The target is bacterial thioredoxin: MASEKIQNLDNDSFDATVTEASTPVLVDFWAPWCGPCKAIAPILEELAGELDGKVSICKVDVDSNSELAGKFNIRAIPTILIFKGGEVVDQVVGMTSKADLSSKLQAQL

The starting nanobody, numbered sequentially along its chain, was: QLQLVESGGGLVQAGGSMRLSCAASRNIIDFILGWHRQAPGKQRELVAKIEGTVTDYADSVKGRFTISRDNTKNTVYLQMNSLKVEDTAVYYCAALDLPELLLYWGQGTQVTVSS

Computed backbone of the complex, before any changes:
Amino acid sequence: MASEKIQNLDNDSFDATVTEASTPVLVDFWAPWCGPCKAIAPILEELAGELDGKVSICKVDVDSNSELAGKFNIRAIPTILIFKGGEVVDQVVGMTSKADLSSKLQAQL
Amino acid sequence: QLQLVESGGGLVQAGGSMRLSCAASRNIIDFILGWHRQAPGKQRELVAKIEGTVTDYADSVKGRFTISRDNTKNTVYLQMNSLKVEDTAVYYCAALDLPELLLYWGQGTQVTVSS
Repeated sequence: MASEKIQNLDNDSFDATVTEASTPVLVDFWAPWCGPCKAIAPILEELAGELDGKVSICKVDVDSNSELAGKFNIRAIPTILIFKGGEVVDQVVGMTSKADLSSKLQAQL
Repeated sequence: QLQLVESGGGLVQAGGSMRLSCAASRNIIDFILGWHRQAPGKQRELVAKIEGTVTDYADSVKGRFTISRDNTKNTVYLQMNSLKVEDTAVYYCAALDLPELLLYWGQGTQVTVSS
């Protein structure tokens, strides 16, 4: 179940939310028909709550945002990119733990 | 590593039927397979998916479209019946490699439903 703190991004909202952000942004590239993608969602909701005000957690549906997925060469889903200052500073491909993601996000604070 | 090539699209009258095929360059037994479509001016949307023997469909096509697969031919099909003008779109085959989580797309085939 998606948190009200997690934004779904598209081509139009990506730059304003991610590129121009003053805090780190985690972007989860996913698809609704992807089982492993859905398994990671609860982890993202927990982190969005715990790090509220410190990071932003966002999602991009690759079905409807093929240009964004292409721009970042997303070949596997789920893929998480962490941005700081408009640049990709970390990447996680596939399944991961909450502890791993939390550590990676906190390293960017 | 996996190529997907769609075929079977074209022009069809409303109320008609059409079958799309998607040929994969290798074994697809461990994949989730889907058909998506993108109508003019719209975002690409999932139409049907198959994982093993379990199928699921968008509400707009339930009862009219059927996804199936033939693992011996590395092919997935979309049977489209009772076609409507709003089914006009480019139809894409997609495959998600469950072990590796790699996502593959075909280049699409145009379906045009005329009134």

Every structure and binding outcome here comes from computation, not from measurement.

## Round 1: I32F

The first substitution put an aromatic ring in place of the binder's I32, a CDR1 residue resting against target W33. Computed binding went down. No reliable pose emerged, perhaps because phenylalanine was too bulky to sit beside the tryptophan, and the starting design remained the running best.

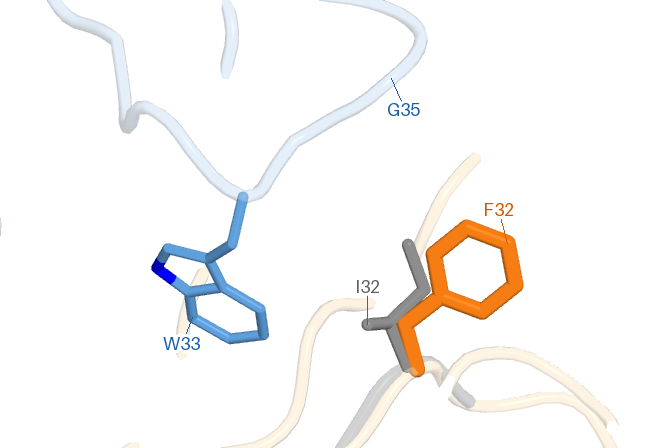
I32F overlaid on the earlier pose, with the old side chain in gray, the new one in orange, and target W33 and G35 in blue. Dashes in these pictures mark polar contacts in a single prediction; some don't hold up in repeat predictions, and the text doesn't count them.

## Round 2: L33R + K49E + L96F

The binder's L33 grazed target W33, its K49 leaned on W33 near target K38, and its L96 nestled against target W33, C34 and I77. Replacing all three was predicted to be very harmful. The nanobody could not be placed with confidence, and no single substitution can take the blame.

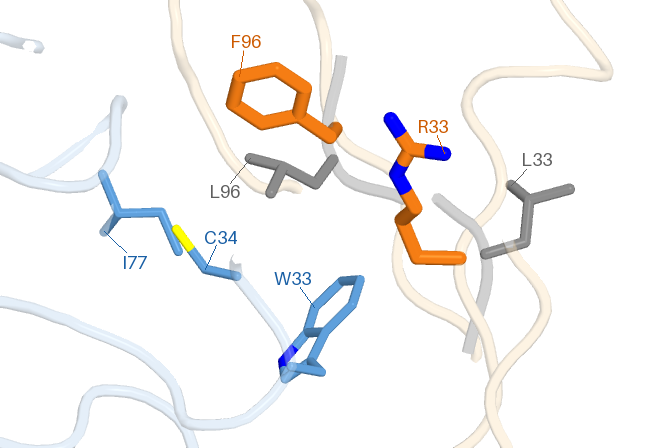
L96F and L33R overlaid on the earlier pose, beside target W33, C34 and I77.

## Round 3: L103V

In CDR3, L103 lay against target W33 and I77 while its backbone hydrogen-bonded to that of target R75. With valine there, computed binding fell sharply and the pose became uncertain. The shorter side chain may have failed to reach its nonpolar partners.

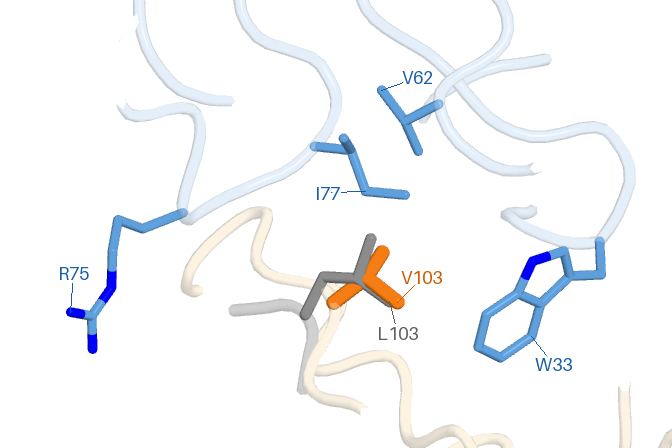
L103V on the earlier pose, with target W33, V62, R75 and I77.

## Round 4: E100W

The binder's E100 only brushed target A76. Swapping it for tryptophan was predicted to do serious harm, leaving no convincing complex. So faint an original contact does not explain the loss, though the large ring may have disturbed CDR3.

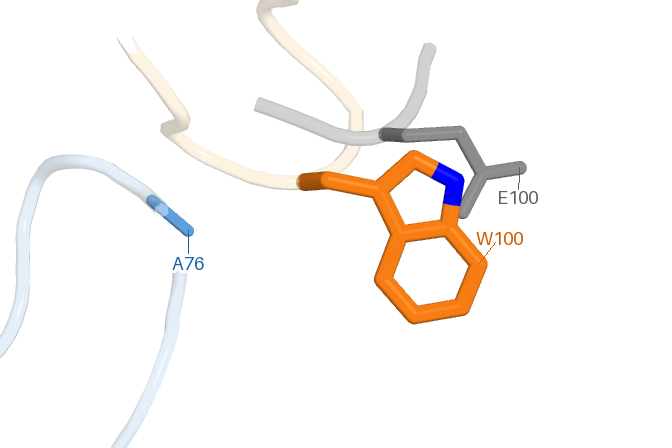
E100W on the earlier pose, near target A76.

## Round 5: L103W

Next, L103 was enlarged to tryptophan where it met target W33 and I77. Computed binding dropped steeply, with no dependable pose. Taken with the valine result, this suggests a space closely fitted to leucine.

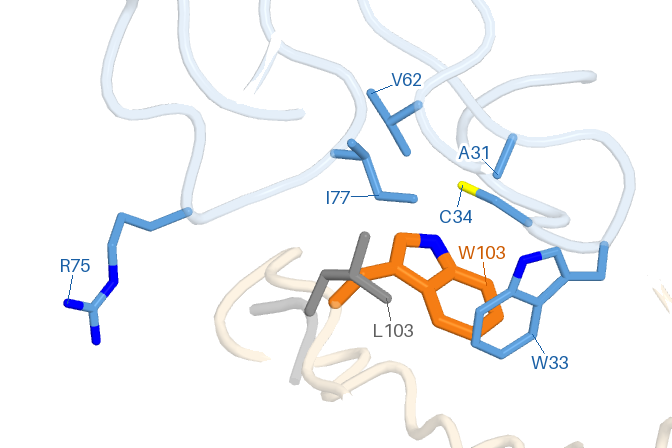
L103W on the earlier pose, among target residues including W33, V62 and I77.

## Round 6: L96G

This substitution removed the CDR3 side chain that touched target W33, C34 and I77. It was predicted to be very harmful, and no clear binding mode remained. Glycine probably left a hydrophobic gap and may also have loosened the loop.

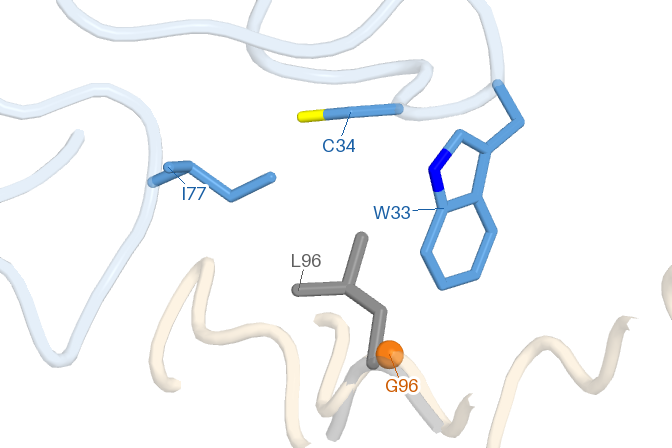
L96G on the earlier pose, facing target W33, C34 and I77.

## Round 7: E100T

Still on the starting design, threonine replaced the glutamate that skimmed target A76. Computed binding went up, making this the running best. T100 had no lasting contact with the target, so the gain may have been indirect, perhaps from shedding a charge or favoring a useful loop shape.

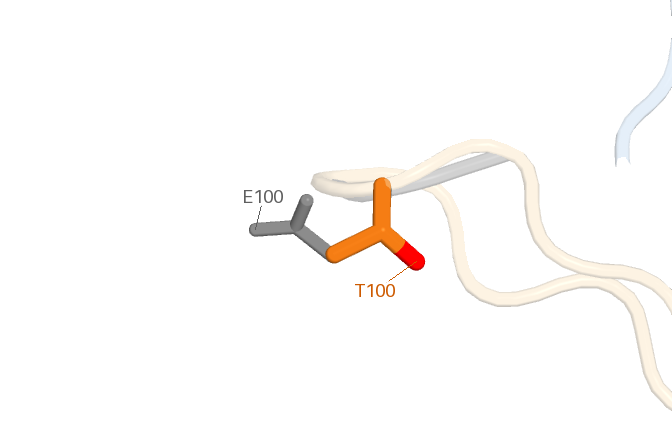
E100T, with no target residue near enough to draw.

## Round 8: I32T

The binder's I32, against target W33, became the smaller and more polar threonine. The change was predicted to be harmless but brought no clear gain, and was not kept. T32 still touched W33, although binder L98 lost a contact with target P36. Threonine branches like isoleucine, which may explain why it fitted where phenylalanine had not.

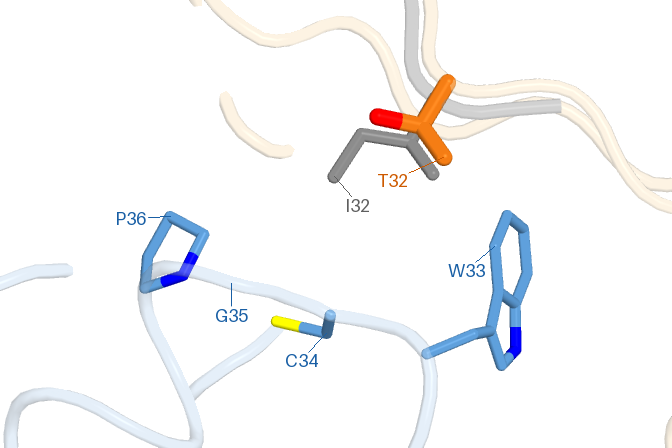
I32T beside target W33, C34, G35 and P36.

## Round 9: I32T + P99L + L101Y

I32T returned at target W33, together with two CDR3 substitutions. P99 had no persistent target contact, while L101 lay against target P36 and G94 and shared a backbone hydrogen bond with target I77. The combination was predicted to be helpful, and all three joined E100T in the running best.

Y101 kept leucine's contacts and also reached target M95. T32 stayed on W33, and L99 found no steady partner. The wider reach of the tyrosine ring is a plausible reason for the gain, but that substitution was never tested alone.

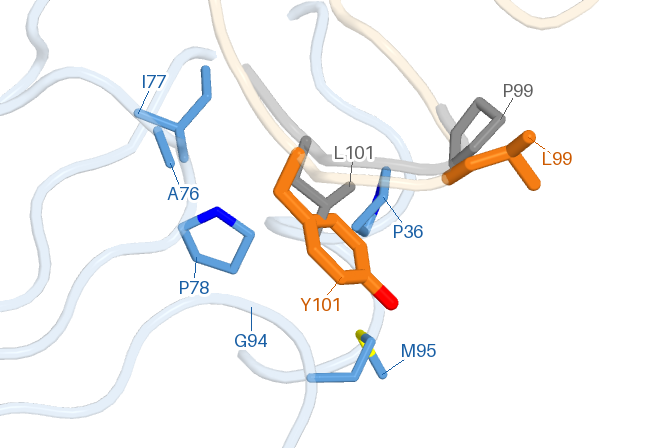
L101Y and P99L, with target residues including P36, I77, G94 and M95.

## Round 10: A95I + Y101L + L102E

In the binder, A95 grazed target W33, Y101 covered target P36, G94 and M95, and L102 rested on target R75. Changing the three sent computed binding far down, with no trustworthy pose. Leucine at 101 had been tolerated earlier, so suspicion falls more on the added bulk at 95 or the charge at 102.

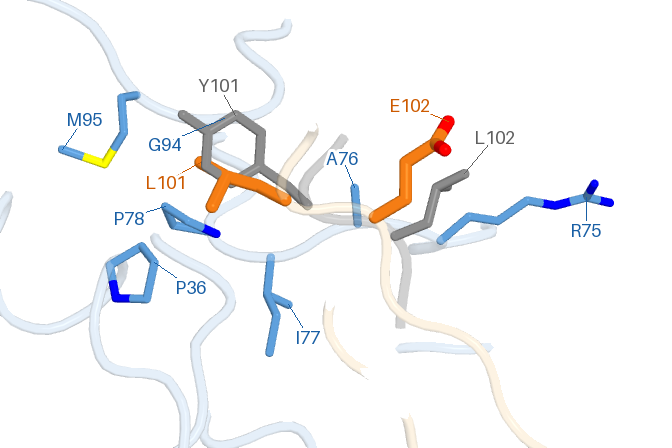
Y101L and L102E on the earlier pose, near target P36, R75, I77 and M95.

## Round 11: L96I

L96, in contact with target W33, C34 and I77, was exchanged for its isomer. Computed binding went down. I96 kept the same partners, but binder L98 came away from target P36. Branching closer to the backbone may have nudged the loop out of its best fit.

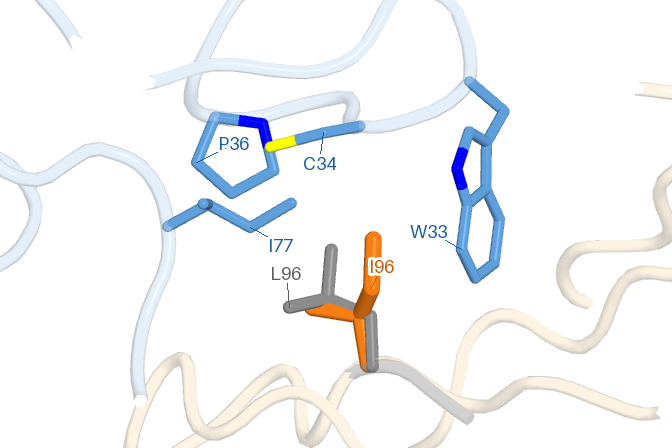
L96I with target W33, C34, P36 and I77.

## Round 12: L102G

Glycine replaced the leucine lying along target R75. The predicted harm was large. The nanobody shifted, leaving G102 only just touching target I77 and G94.

Binder R44 gained a contact with target W33 and a salt bridge to D63, and binder T100 formed a backbone hydrogen bond with target M95. However, binder T32 and H36 both lost hold of W33. Leucine probably helped keep CDR3 in register, and the new contacts apparently could not compensate.

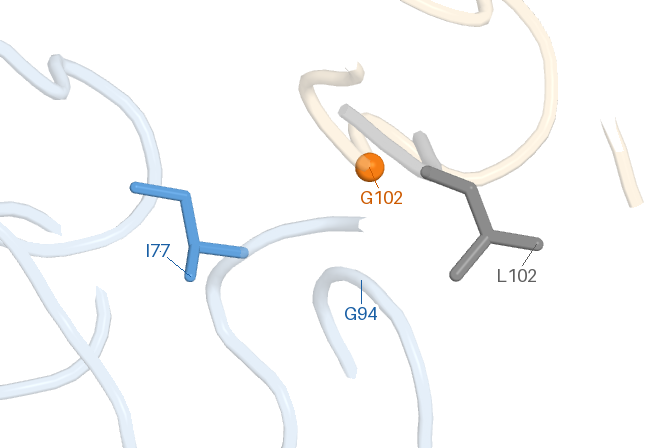
L102G near target I77 and G94, with the old binder overlaid on the new pose.

## Round 13: L103Y

Tyrosine took over from L103 against target W33 and I77. Computed binding fell a long way. Y103 preserved those contacts and the backbone bond to target R75, and even reached target V62, while binder L96 picked up target P36. But framework residues H36 and R44 lost their hydrogen bonds to target D63, suggesting that room for the ring came at the expense of this polar anchor.

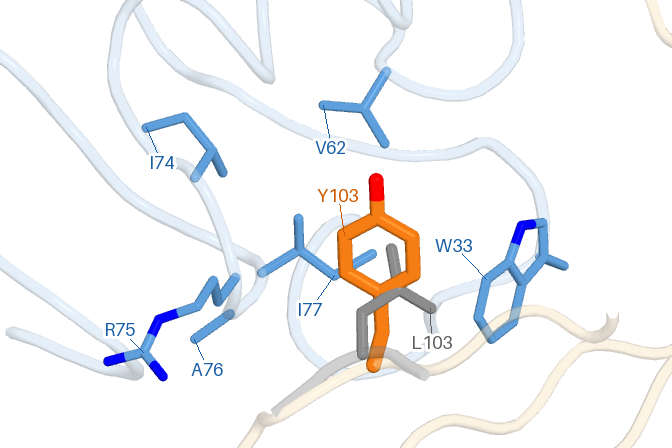
L103Y among target residues including W33, V62, R75 and I77.

## Round 14: K49E

In CDR2, K49 touched target W33 and held its positive charge close to target K38. Reversing that charge left computed binding about level, and the running best stood. E49 still lay against W33, so relieving the repulsion with a glutamate seemed insufficient.

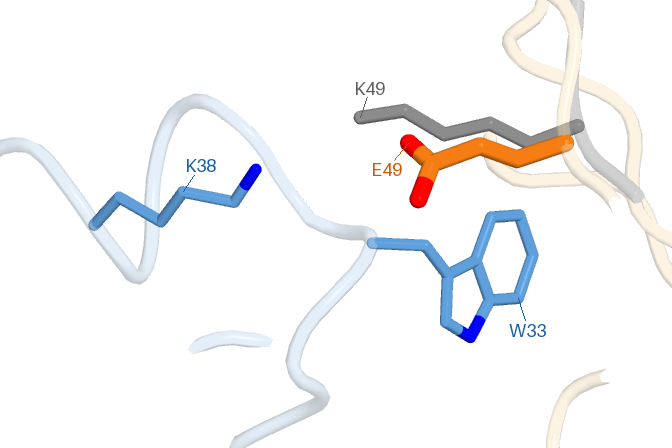
K49E with target W33 and K38.

## Round 15: K49W

The same lysine, by target W33 and K38, next became tryptophan. This was predicted to be harmless but no real help, and was not carried forward. W49 kept the W33 contact, suggesting that the position accepted bulk without rewarding it.

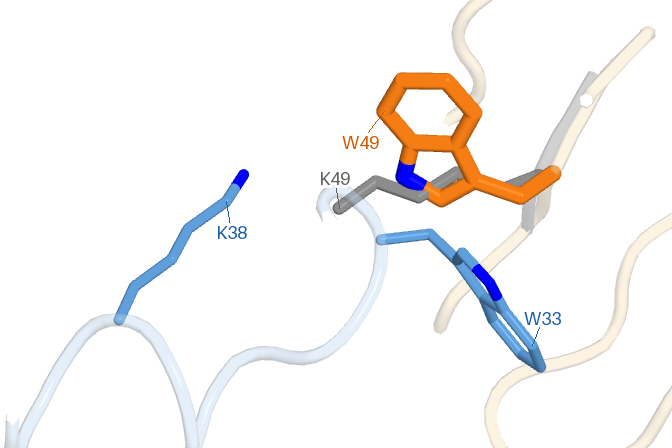
K49W beside target W33 and K38.

## Round 16: A95R

The binder's small A95, in glancing contact with target W33, was changed to arginine. Computed binding plunged, and no credible pose was found. A long, charged side chain may not have fitted at the base of CDR3.

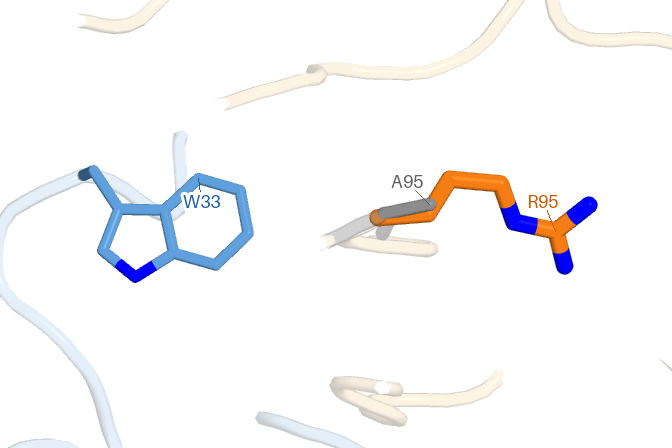
A95R on the earlier pose, near target W33.

## Round 17: L96P + Y101Q + L103K

This round replaced binder L96 and L103, both against target W33 and I77, along with Y101, which covered target P36, G94 and M95. The set was predicted to be severely harmful.

In a shifted pose, P96 retained only target W33, and Q101 met target C34 and I77. K103 touched W33, hydrogen-bonded to the backbone of target P32 and formed a salt bridge with target D63. Binder T100 took over the backbone bond to I77, but binder H36 lost its hydrogen bonds to W33 and D63. The new polar contacts were probably a poor trade for the original hydrophobic fit.

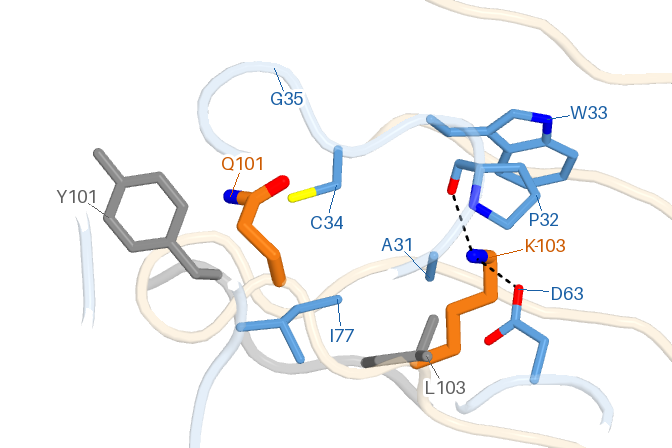
Y101Q and L103K near target P32, W33, C34, D63 and I77, with the old binder overlaid on the new pose.

## Round 18: K49S

Serine replaced the lysine that leaned on target W33 near K38. Computed binding rose, and this became the running best. S49 barely reached W33, and the like-charge pairing was gone. Since glutamate and tryptophan had also removed the positive charge without a gain, serine's small size may have mattered, perhaps by easing crowding around W33.

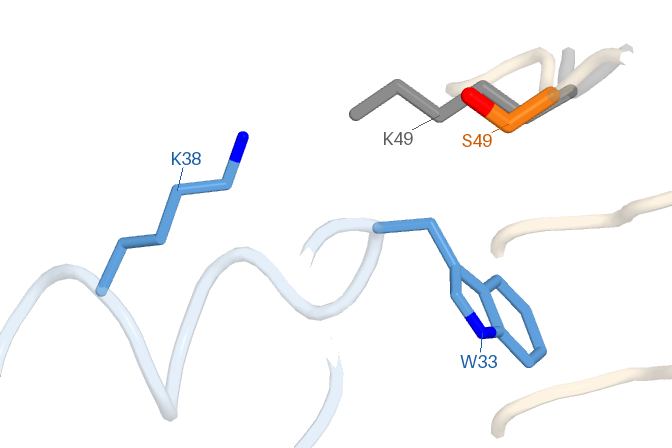
K49S with target W33 and K38.

## What the predictions favor

The best design overall carried I32T + K49S + P99L + E100T + L101Y. Its computed binding was far above that of the starting nanobody, and its interface was predicted with confidence.

Its sequence was: QLQLVESGGGLVQAGGSMRLSCAASRNIIDFTLGWHRQAPGKQRELVASIEGTVTDYADSVKGRFTISRDNTKNTVYLQMNSLKVEDTAVYYCAALDLLTYLLYWGQGTQVTVSS

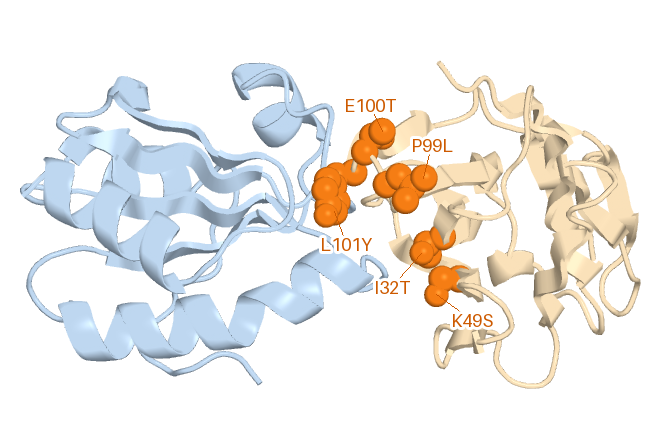
The final complex, with the target in pale blue, the binder in pale orange and side chains that differ from the start as orange spheres.

The predictions favor a binder that surrounds target W33, here with T32, H36, L46, A94, L96 and L103. The framework supplied polar anchors, with H36 hydrogen-bonding to target W33 and D63, and R44 and Q43 to the backbones of target D63 and S64, respectively. In CDR3, positions 101 and 103 paired backbone to backbone with target I77 and R75.

Within the binder, leucine is favored at 96, 102 and 103, where even conservative changes such as L96I and L103V lowered computed binding. Tyrosine appears to suit 101, spanning target P36, G94 and M95. Smaller residues are favored around this core: threonine or isoleucine at 32, serine at 49, alanine at 95 and threonine at 100.

The predictions argue against aromatic rings at binder positions 32, 100 and 103, glycine at 96 or 102, and arginine at 95. They also warn against gaining new contacts at the cost of the framework's hold on target W33 and D63.